# Side-chain variants of a minibinder against GrpE

The target was GrpE, a nucleotide exchange factor. The site was a largely helical surface on which aliphatic and aromatic side chains lay among polar and charged ones.

Target sequence, possibly a single domain: MNVIINQLFEIEKKALEQNFNGFERNLKRIYNELEEKGYKIINPLGTNYDERDSSIDANILNSNSKKITKVIKPTIYKTENNTLQLVQKAVVIVE

Starting 84-residue minibinder: SRVQRLARRALRAARRAAGSPEERSLAETVENAFENLVRSPEEAVIFLVLAFALLRAFGAGLSGLSPEDQREIERLVREFESRN

Computed backbone of the complex, before any changes:
Amino acid sequence: MNVIINQLFEIEKKALEQNFNGFERNLKRIYNELEEKGYKIINPLGTNYDERDSSIDANILNSNSKKITKVIKPTIYKTENNTLQLVQKAVVIVE
Amino acid sequence: SRVQRLARRALRAARRAAGSPEERSLAETVENAFENLVRSPEEAVIFLVLAFALLRAFGAGLSGLSPEDQREIERLVREFESRN
Repeated sequence: MNVIINQLFEIEKKALEQNFNGFERNLKRIYNELEEKGYKIINPLGTNYDERDSSIDANILNSNSKKITKVIKPTIYKTENNTLQLVQKAVVIVE
Repeated sequence: SRVQRLARRALRAARRAAGSPEERSLAETVENAFENLVRSPEEAVIFLVLAFALLRAFGAGLSGLSPEDQREIERLVREFESRN
């Protein structure tokens, strides 16, 4: 499932780059279904990187910045036995 | 599976319907993700829904597909939308 989520994330990014909004409703519904199945998918783009946040794997290109400027992969949690399990760290760029 | 083959036909139709290099690139991205990753009919429905969105956005609708495929796509998309 993580591989499918990563590709949906890439498709969404490509659509935004091209100003294509035809997926907006469909992607919202797809993400809602994934949430019903116990997945929580977080895009940290545009937030400040906190090095204490174990859900993010950062590539720091500017040590004077905390801003996440690019997200390569999202954070993914899966609910298991009523607890969220981290199943993928986000992969981001700080610059 | 029958749904996977339907999704493949729909994605090919979306790629053929693209009217610009940008639209074609997006359609190809979706098609390549489908071919590389989809292993079940449930996953294929996700990509069928995306193919349908592309066809509508490209202005082609389902006219490039057989009447049987058109009816089945509409049924599966409606069913998906009703539960989400």

All structures and effects on binding were computed, and none was measured. Each variant was compared with its parent, the best binder up to that point.

## 1. Thr29Asp

Thr29, in binder helix 2, rested against target Lys14. Replacing it with aspartate left predicted binding essentially unchanged, and the parent was retained. Asp29 formed a salt bridge with the lysine, while binder Val30 lost contact with target Phe23. The cost of desolvating the charges may have offset their attraction.

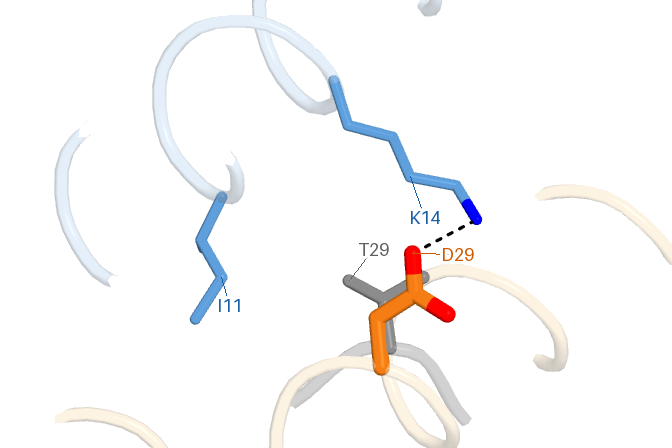
Thr29Asp near target Ile11 and Lys14, with the old side chain in gray, the new one in orange and target residues in blue. Only one of the repeated predictions is pictured each time, with dashes for its possible hydrogen bonds; a bond that most other predictions lack is treated as absent in the text.

## 2. Leu26Phe + Leu37Met

Both edits fell in helix 2, where Leu26 contacted target Lys14, Ala15, Phe20 and Phe23, and Leu37 met target Val3 and Gln7. The pair was predicted to diminish binding and was dropped. The variant could not be placed reliably on the target, and neither edit could be singled out.

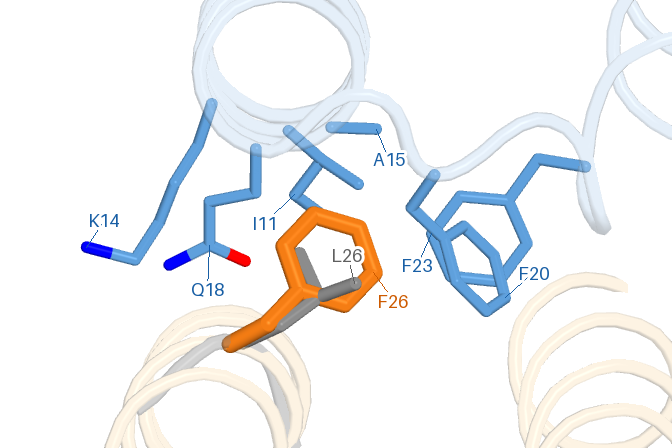
Leu26Phe, overlaid on the parent's pose, with target Ile11, Lys14, Ala15, Gln18, Phe20 and Phe23.

## 3. Leu26Phe + Phe80Gln

The same Leu26 edit was combined with replacement of Phe80, which lay in helix 4 against target Arg29, Ile30 and Glu33. Predicted binding diminished, so the parent stood. The bound arrangement was uncertain; crowding at position 26 or loss of the ring at position 80 could have contributed.

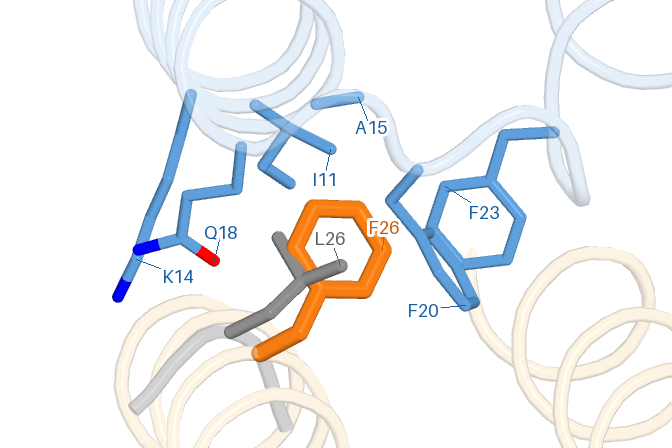
Leu26Phe with target Ile11, Lys14, Ala15, Gln18, Phe20 and Phe23.

## 4. Glu22Gln

Glu22, in helix 2, made a backbone hydrogen bond to target Gln18. Its neutral counterpart was predicted to boost binding greatly and was carried forward. Gln22 only grazed that target glutamine, but binder Leu37 reached target Ile4, and binder Asn84 gained a hydrogen bond to the backbone of target Glu33. Removing the charge may have helped, although local contacts did not explain so large a gain.

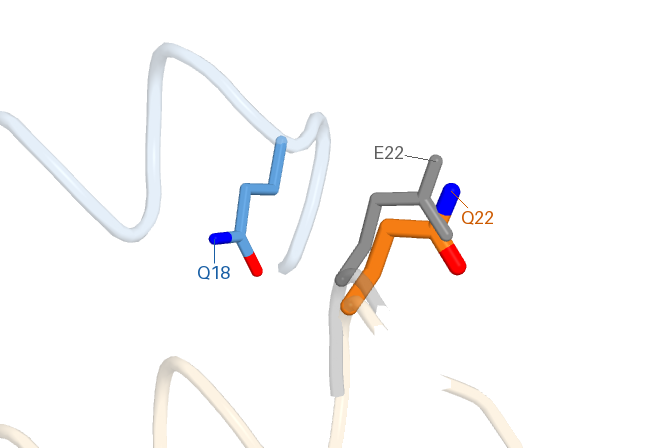
Glu22Gln beside target Gln18.

## 5. Leu26Tyr

Tyrosine replaced the leucine nestled among target Lys14, Ala15, Phe20 and Phe23. The edit sharply diminished predicted binding and was discarded. No dependable pose emerged, but a long, hydroxyl-bearing ring plausibly fitted poorly in a largely nonpolar space that accommodated leucine.

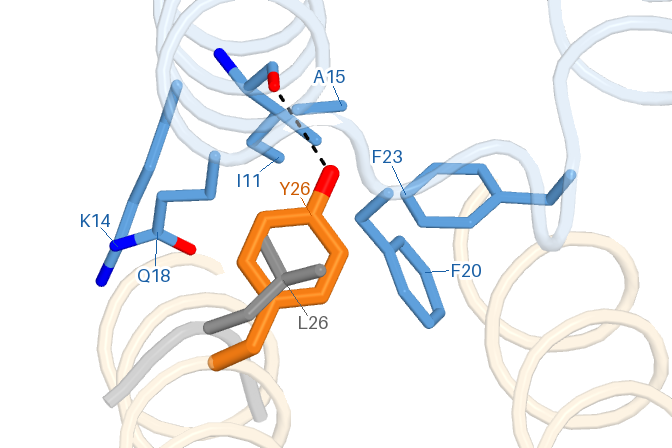
Leu26Tyr with target Ile11, Lys14, Ala15, Gln18, Phe20 and Phe23.

## 6. Leu37Phe + Val45Leu

Leu37 touched target Val3, Ile4 and Gln7, whereas Val45, in helix 3, had no persistent target contact. Together the edits were predicted to boost binding, and both entered the parent. Phe37 lay against target Val3 and Gln7, Leu45 stayed off the interface, and binder Phe47 now met target Ile11. The larger side chains may have adjusted how helices 2 and 3 packed, though their contributions were not separated.

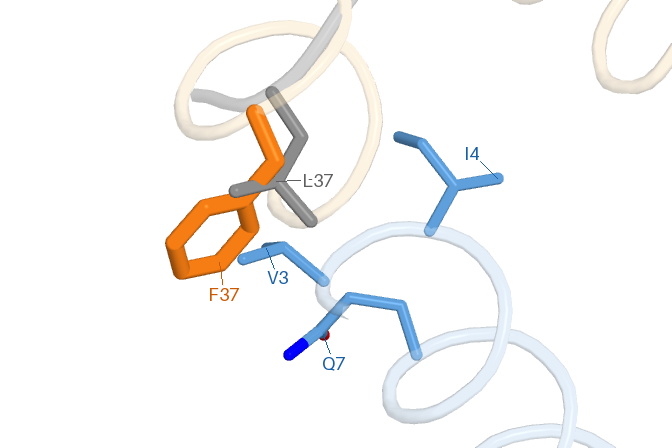
Leu37Phe with target Val3, Ile4 and Gln7.

## 7. Asn84His

The binder's terminal Asn84 contacted target Arg29 and Glu33, hydrogen bonding to the glutamate's side chain and backbone. Histidine made little difference to predicted binding and was not adopted. It preserved the packing and the side-chain bond but lost the backbone bond, while binder Leu26 gained contact with target Ala15. A polar ring could apparently do most of the amide's work.

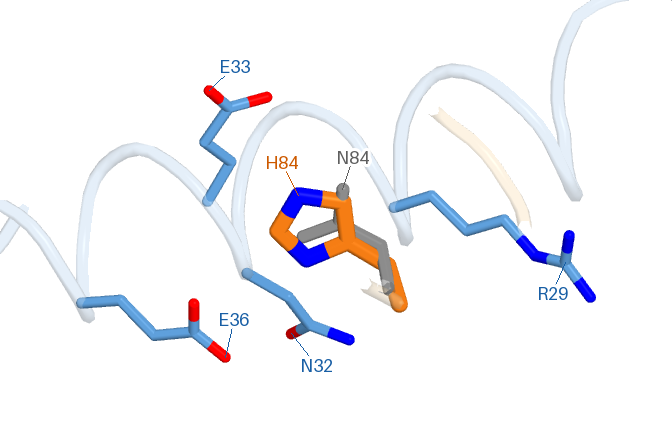
Asn84His with target Arg29, Asn32, Glu33 and Glu36.

## 8. Ala53Trp + Asn84Arg

Ala53, in helix 3, faced target Phe23, and Asn84 engaged target Arg29 and Glu33. This variant was predicted to diminish binding severely and was set aside. Trp53 touched target Phe23 and Asn26, but Arg84 made no lasting contact. Binder Leu26, Phe47 and Val49 also separated from target Phe23, Ile11 and Asn26, respectively. The bulky indole may have wedged the surfaces apart, and the lost terminal hydrogen bonds may also have mattered.

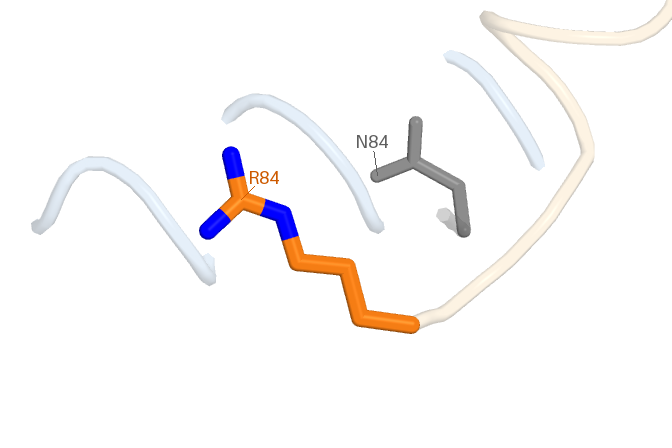
Asn84Arg, with the parent overlaid on the new pose and no target residue near enough to draw.

## 9. Leu26Phe + Asn32Gln

In this parent Leu26 contacted target Lys14, Phe20 and Phe23, while binder Asn32, also in helix 2, had no regular partner on the target. Predicted binding diminished steeply, and neither edit was kept. Phe26 added target Ala15 and Gln18, and binder Gln22 and Thr29 gained hydrogen bonds, although binder Phe47 lost target Ile11. These contacts did not readily account for the decline.

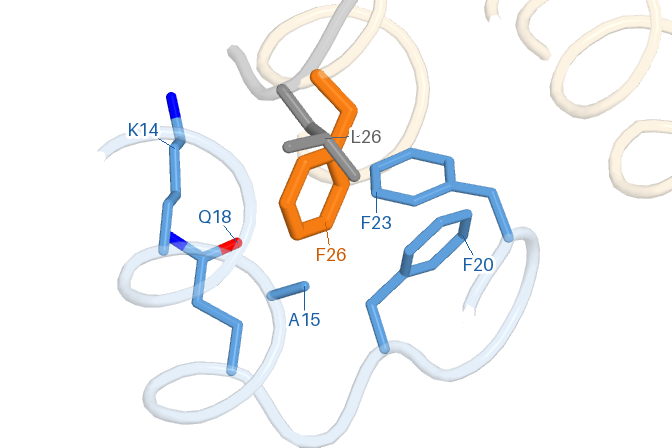
Leu26Phe with target Lys14, Ala15, Gln18, Phe20 and Phe23.

## 10. Phe37Leu + Phe80Tyr

Phe37 covered target Val3 and Gln7, and Phe80 covered target Arg29, Ile30 and Glu33. Changing both was predicted to diminish binding, so the phenylalanines stayed. Leu37 kept the same partners, whereas Tyr80 left target Arg29 and hydrogen bonded to target Glu33. That glutamate lost its salt bridge with binder Arg83 and a hydrogen bond with binder Asn84. The hydroxyl may have competed for it, but the reversion at position 37 could also have been costly.

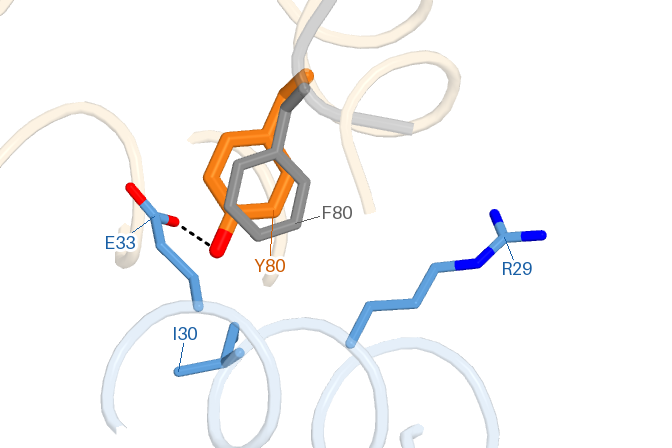
Phe80Tyr with target Arg29, Ile30 and Glu33.

## 11. Leu26Phe

Here the leucine adjoining target Lys14, Phe20 and Phe23 was changed alone. Phenylalanine diminished predicted binding and was not retained. It kept those neighbors and added target Ala15, and binder Phe58 reached target Phe20. The extra contacts evidently brought no net benefit, perhaps because a rigid ring matched this surface less well than branched leucine. The larger loss in variant 9 suggested a further cost from Asn32Gln in that pairing.

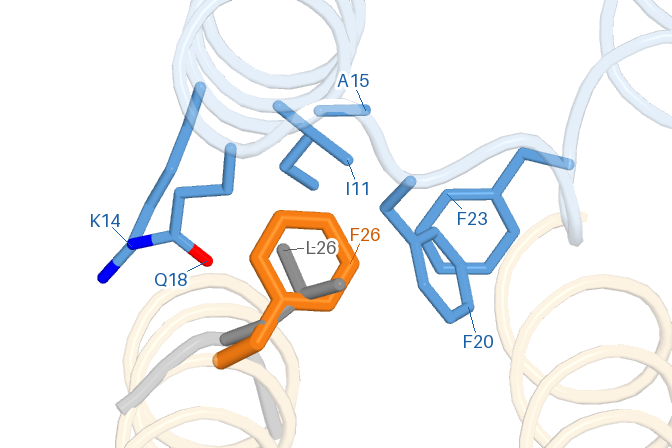
Leu26Phe among target Ile11, Lys14, Ala15, Gln18, Phe20 and Phe23.

## 12. Val30Glu + Phe80Val

Val30, in helix 2, touched target Ile11, and Phe80 spanned target Arg29, Ile30 and Glu33. The combination was predicted to diminish binding greatly and was rejected. Glu30 still met the target's nonpolar Ile11, Val80 made no consistent contact, and binder Asn84 lost packing and a hydrogen bond with target Glu33. Partial burial of a charge and the gap left by the ring were both plausible causes.

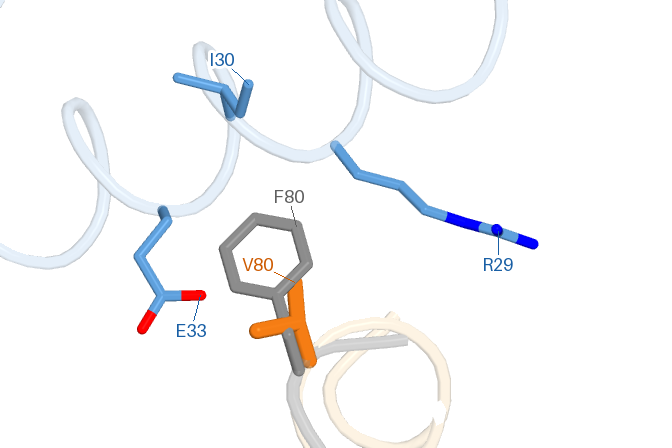
Phe80Val with target Arg29, Ile30 and Glu33.

## 13. Thr29Tyr + Ile46Met

Thr29 contacted target Lys14, and Ile46, in helix 3, contacted target Leu8 and Ile30. The two edits boosted predicted binding, and this variant became the parent. Tyr29 extended across target Glu10, Ile11 and Lys14. Met46 met target Ile30 and Leu34, and binder Leu50 gained target Leu27. Broader coverage by the ring, a better fit of flexible methionine, or both may have been responsible.

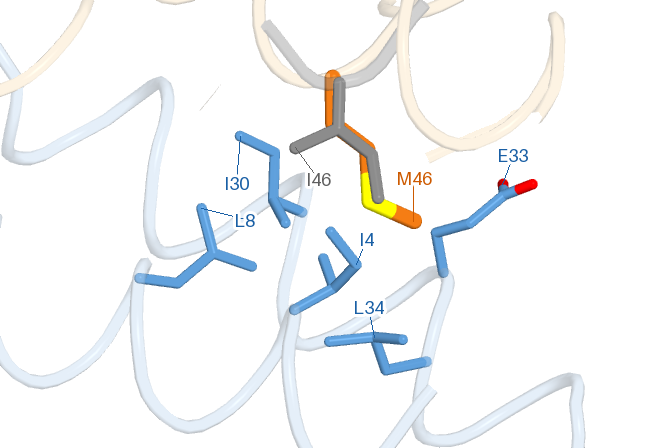
Ile46Met with target Ile4, Leu8, Ile30, Glu33 and Leu34.

## 14. Leu50Tyr

Leu50, in helix 3, sat against target Phe23, Leu27 and Ile30. With tyrosine there, binding was predicted to diminish sharply, and leucine was kept. Tyr50 additionally reached target Leu8 and Ile11, and binder Arg56 came close to the like-charged target Arg25. This hydrophobic patch probably tolerated the added bulk or the hydroxyl poorly.

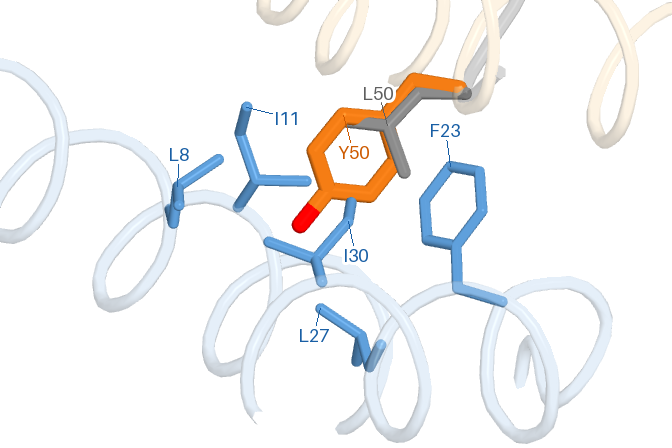
Leu50Tyr with target Leu8, Ile11, Phe23, Leu27 and Ile30.

## 15. Met46Phe

Met46 lay on target Ile30 and Leu34. Predicted binding held about level with phenylalanine, so methionine remained. The ring added target Met1 and Glu33, but binder Phe80 lost its own contact with that glutamate, suggesting that packing had merely been redistributed.

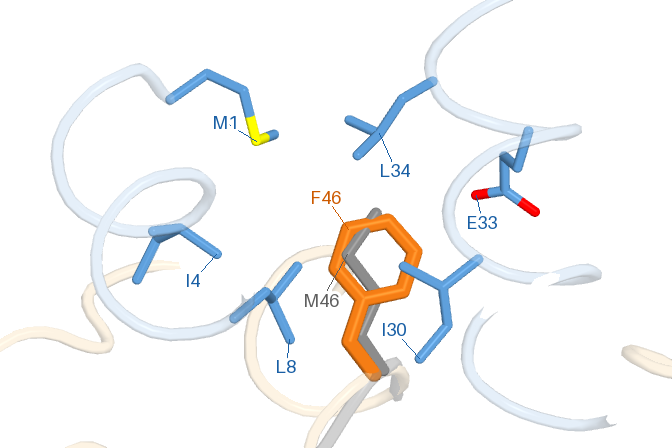
Met46Phe with target Met1, Ile4, Leu8, Ile30, Glu33 and Leu34.

## 16. Glu23Leu + Leu26Arg

In helix 2, Glu23 only brushed target Gln18, while Leu26 contacted target Lys14, Ala15, Phe20 and Phe23. These edits were predicted to diminish binding and were not carried forward. Leu23 found no stable partner. Arg26 hydrogen bonded to target Gln18 and kept both phenylalanines but lost target Lys14 and Ala15. The new bond may not have compensated for placing a charge on a largely nonpolar surface.

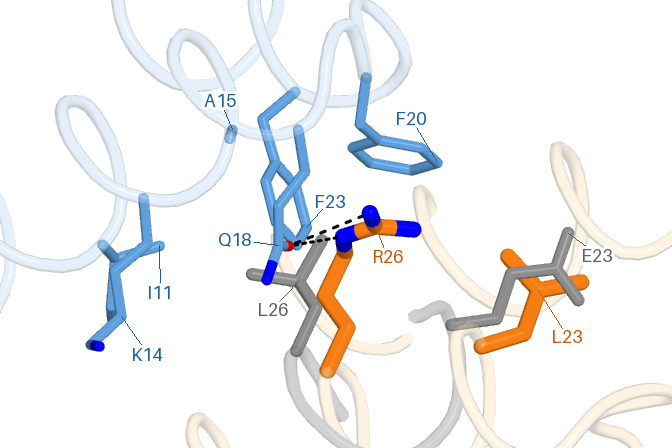
Glu23Leu + Leu26Arg with target Ile11, Lys14, Ala15, Gln18, Phe20 and Phe23.

## 17. Leu50Ile

The leucine facing target Phe23, Leu27 and Ile30 was exchanged for its isomer. No appreciable change in binding was predicted, and the parent was retained. Ile50 had the same partners, suggesting that size and hydrophobicity mattered more here than the point of branching.

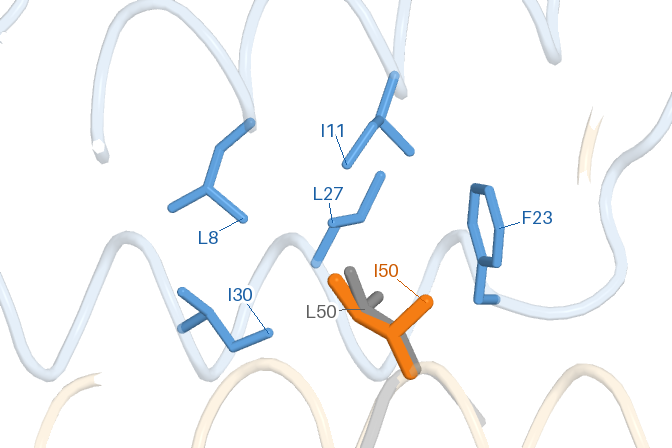
Leu50Ile with target Leu8, Ile11, Phe23, Leu27 and Ile30.

## The best design and what the predictions favored

Variant 13 was the best overall, carrying Glu22Gln + Thr29Tyr + Leu37Phe + Val45Leu + Ile46Met. Together these edits were predicted to boost binding greatly over the starting design, and the interface was modelled with confidence.

Final sequence: SRVQRLARRALRAARRAAGSPQERSLAEYVENAFENFVRSPEEALMFLVLAFALLRAFGAGLSGLSPEDQREIERLVREFESRN

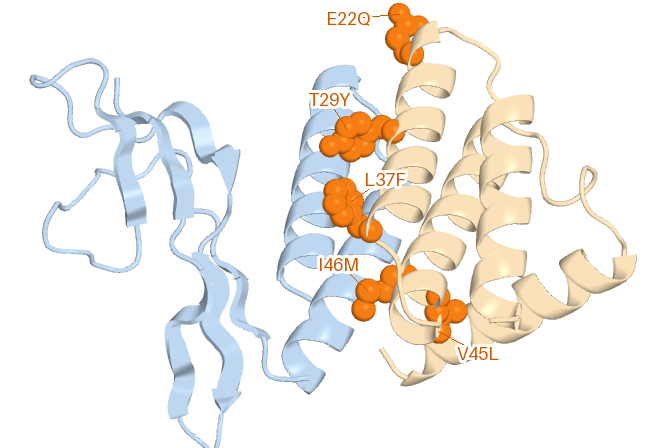
The final complex, with the target in pale blue, the binder in pale orange and side chains that differ from the start as orange spheres.

The predictions favored a closely fitted hydrophobic center. Binder Leu26, Leu50, Ala53, Leu54 and Ala57 covered the region around target Phe20 and Phe23, while binder Val30 and Phe47 met target Ile11. Leucine was preferred at position 26, leucine or isoleucine served at 50, and methionine or phenylalanine at 46. Toward the rim, neutral glutamine was strongly preferred to glutamate at 22. The aromatic Tyr29 and Phe37 were favored together with Met46 and Leu45, respectively, but were not assessed alone. Near the binder's C-terminus, Phe80 supplied a nonpolar ring against target Arg29, Ile30 and Glu33, while binder Arg83 and asparagine or histidine at 84 gave that glutamate polar partners.

The predictions argued against aromatic rings at binder position 26 and tyrosine at 50, even where these added contacts. On the weaker evidence of paired edits, they also disfavored charge at 26 or 30, tryptophan at 53, arginine at 84 and replacement of Phe80.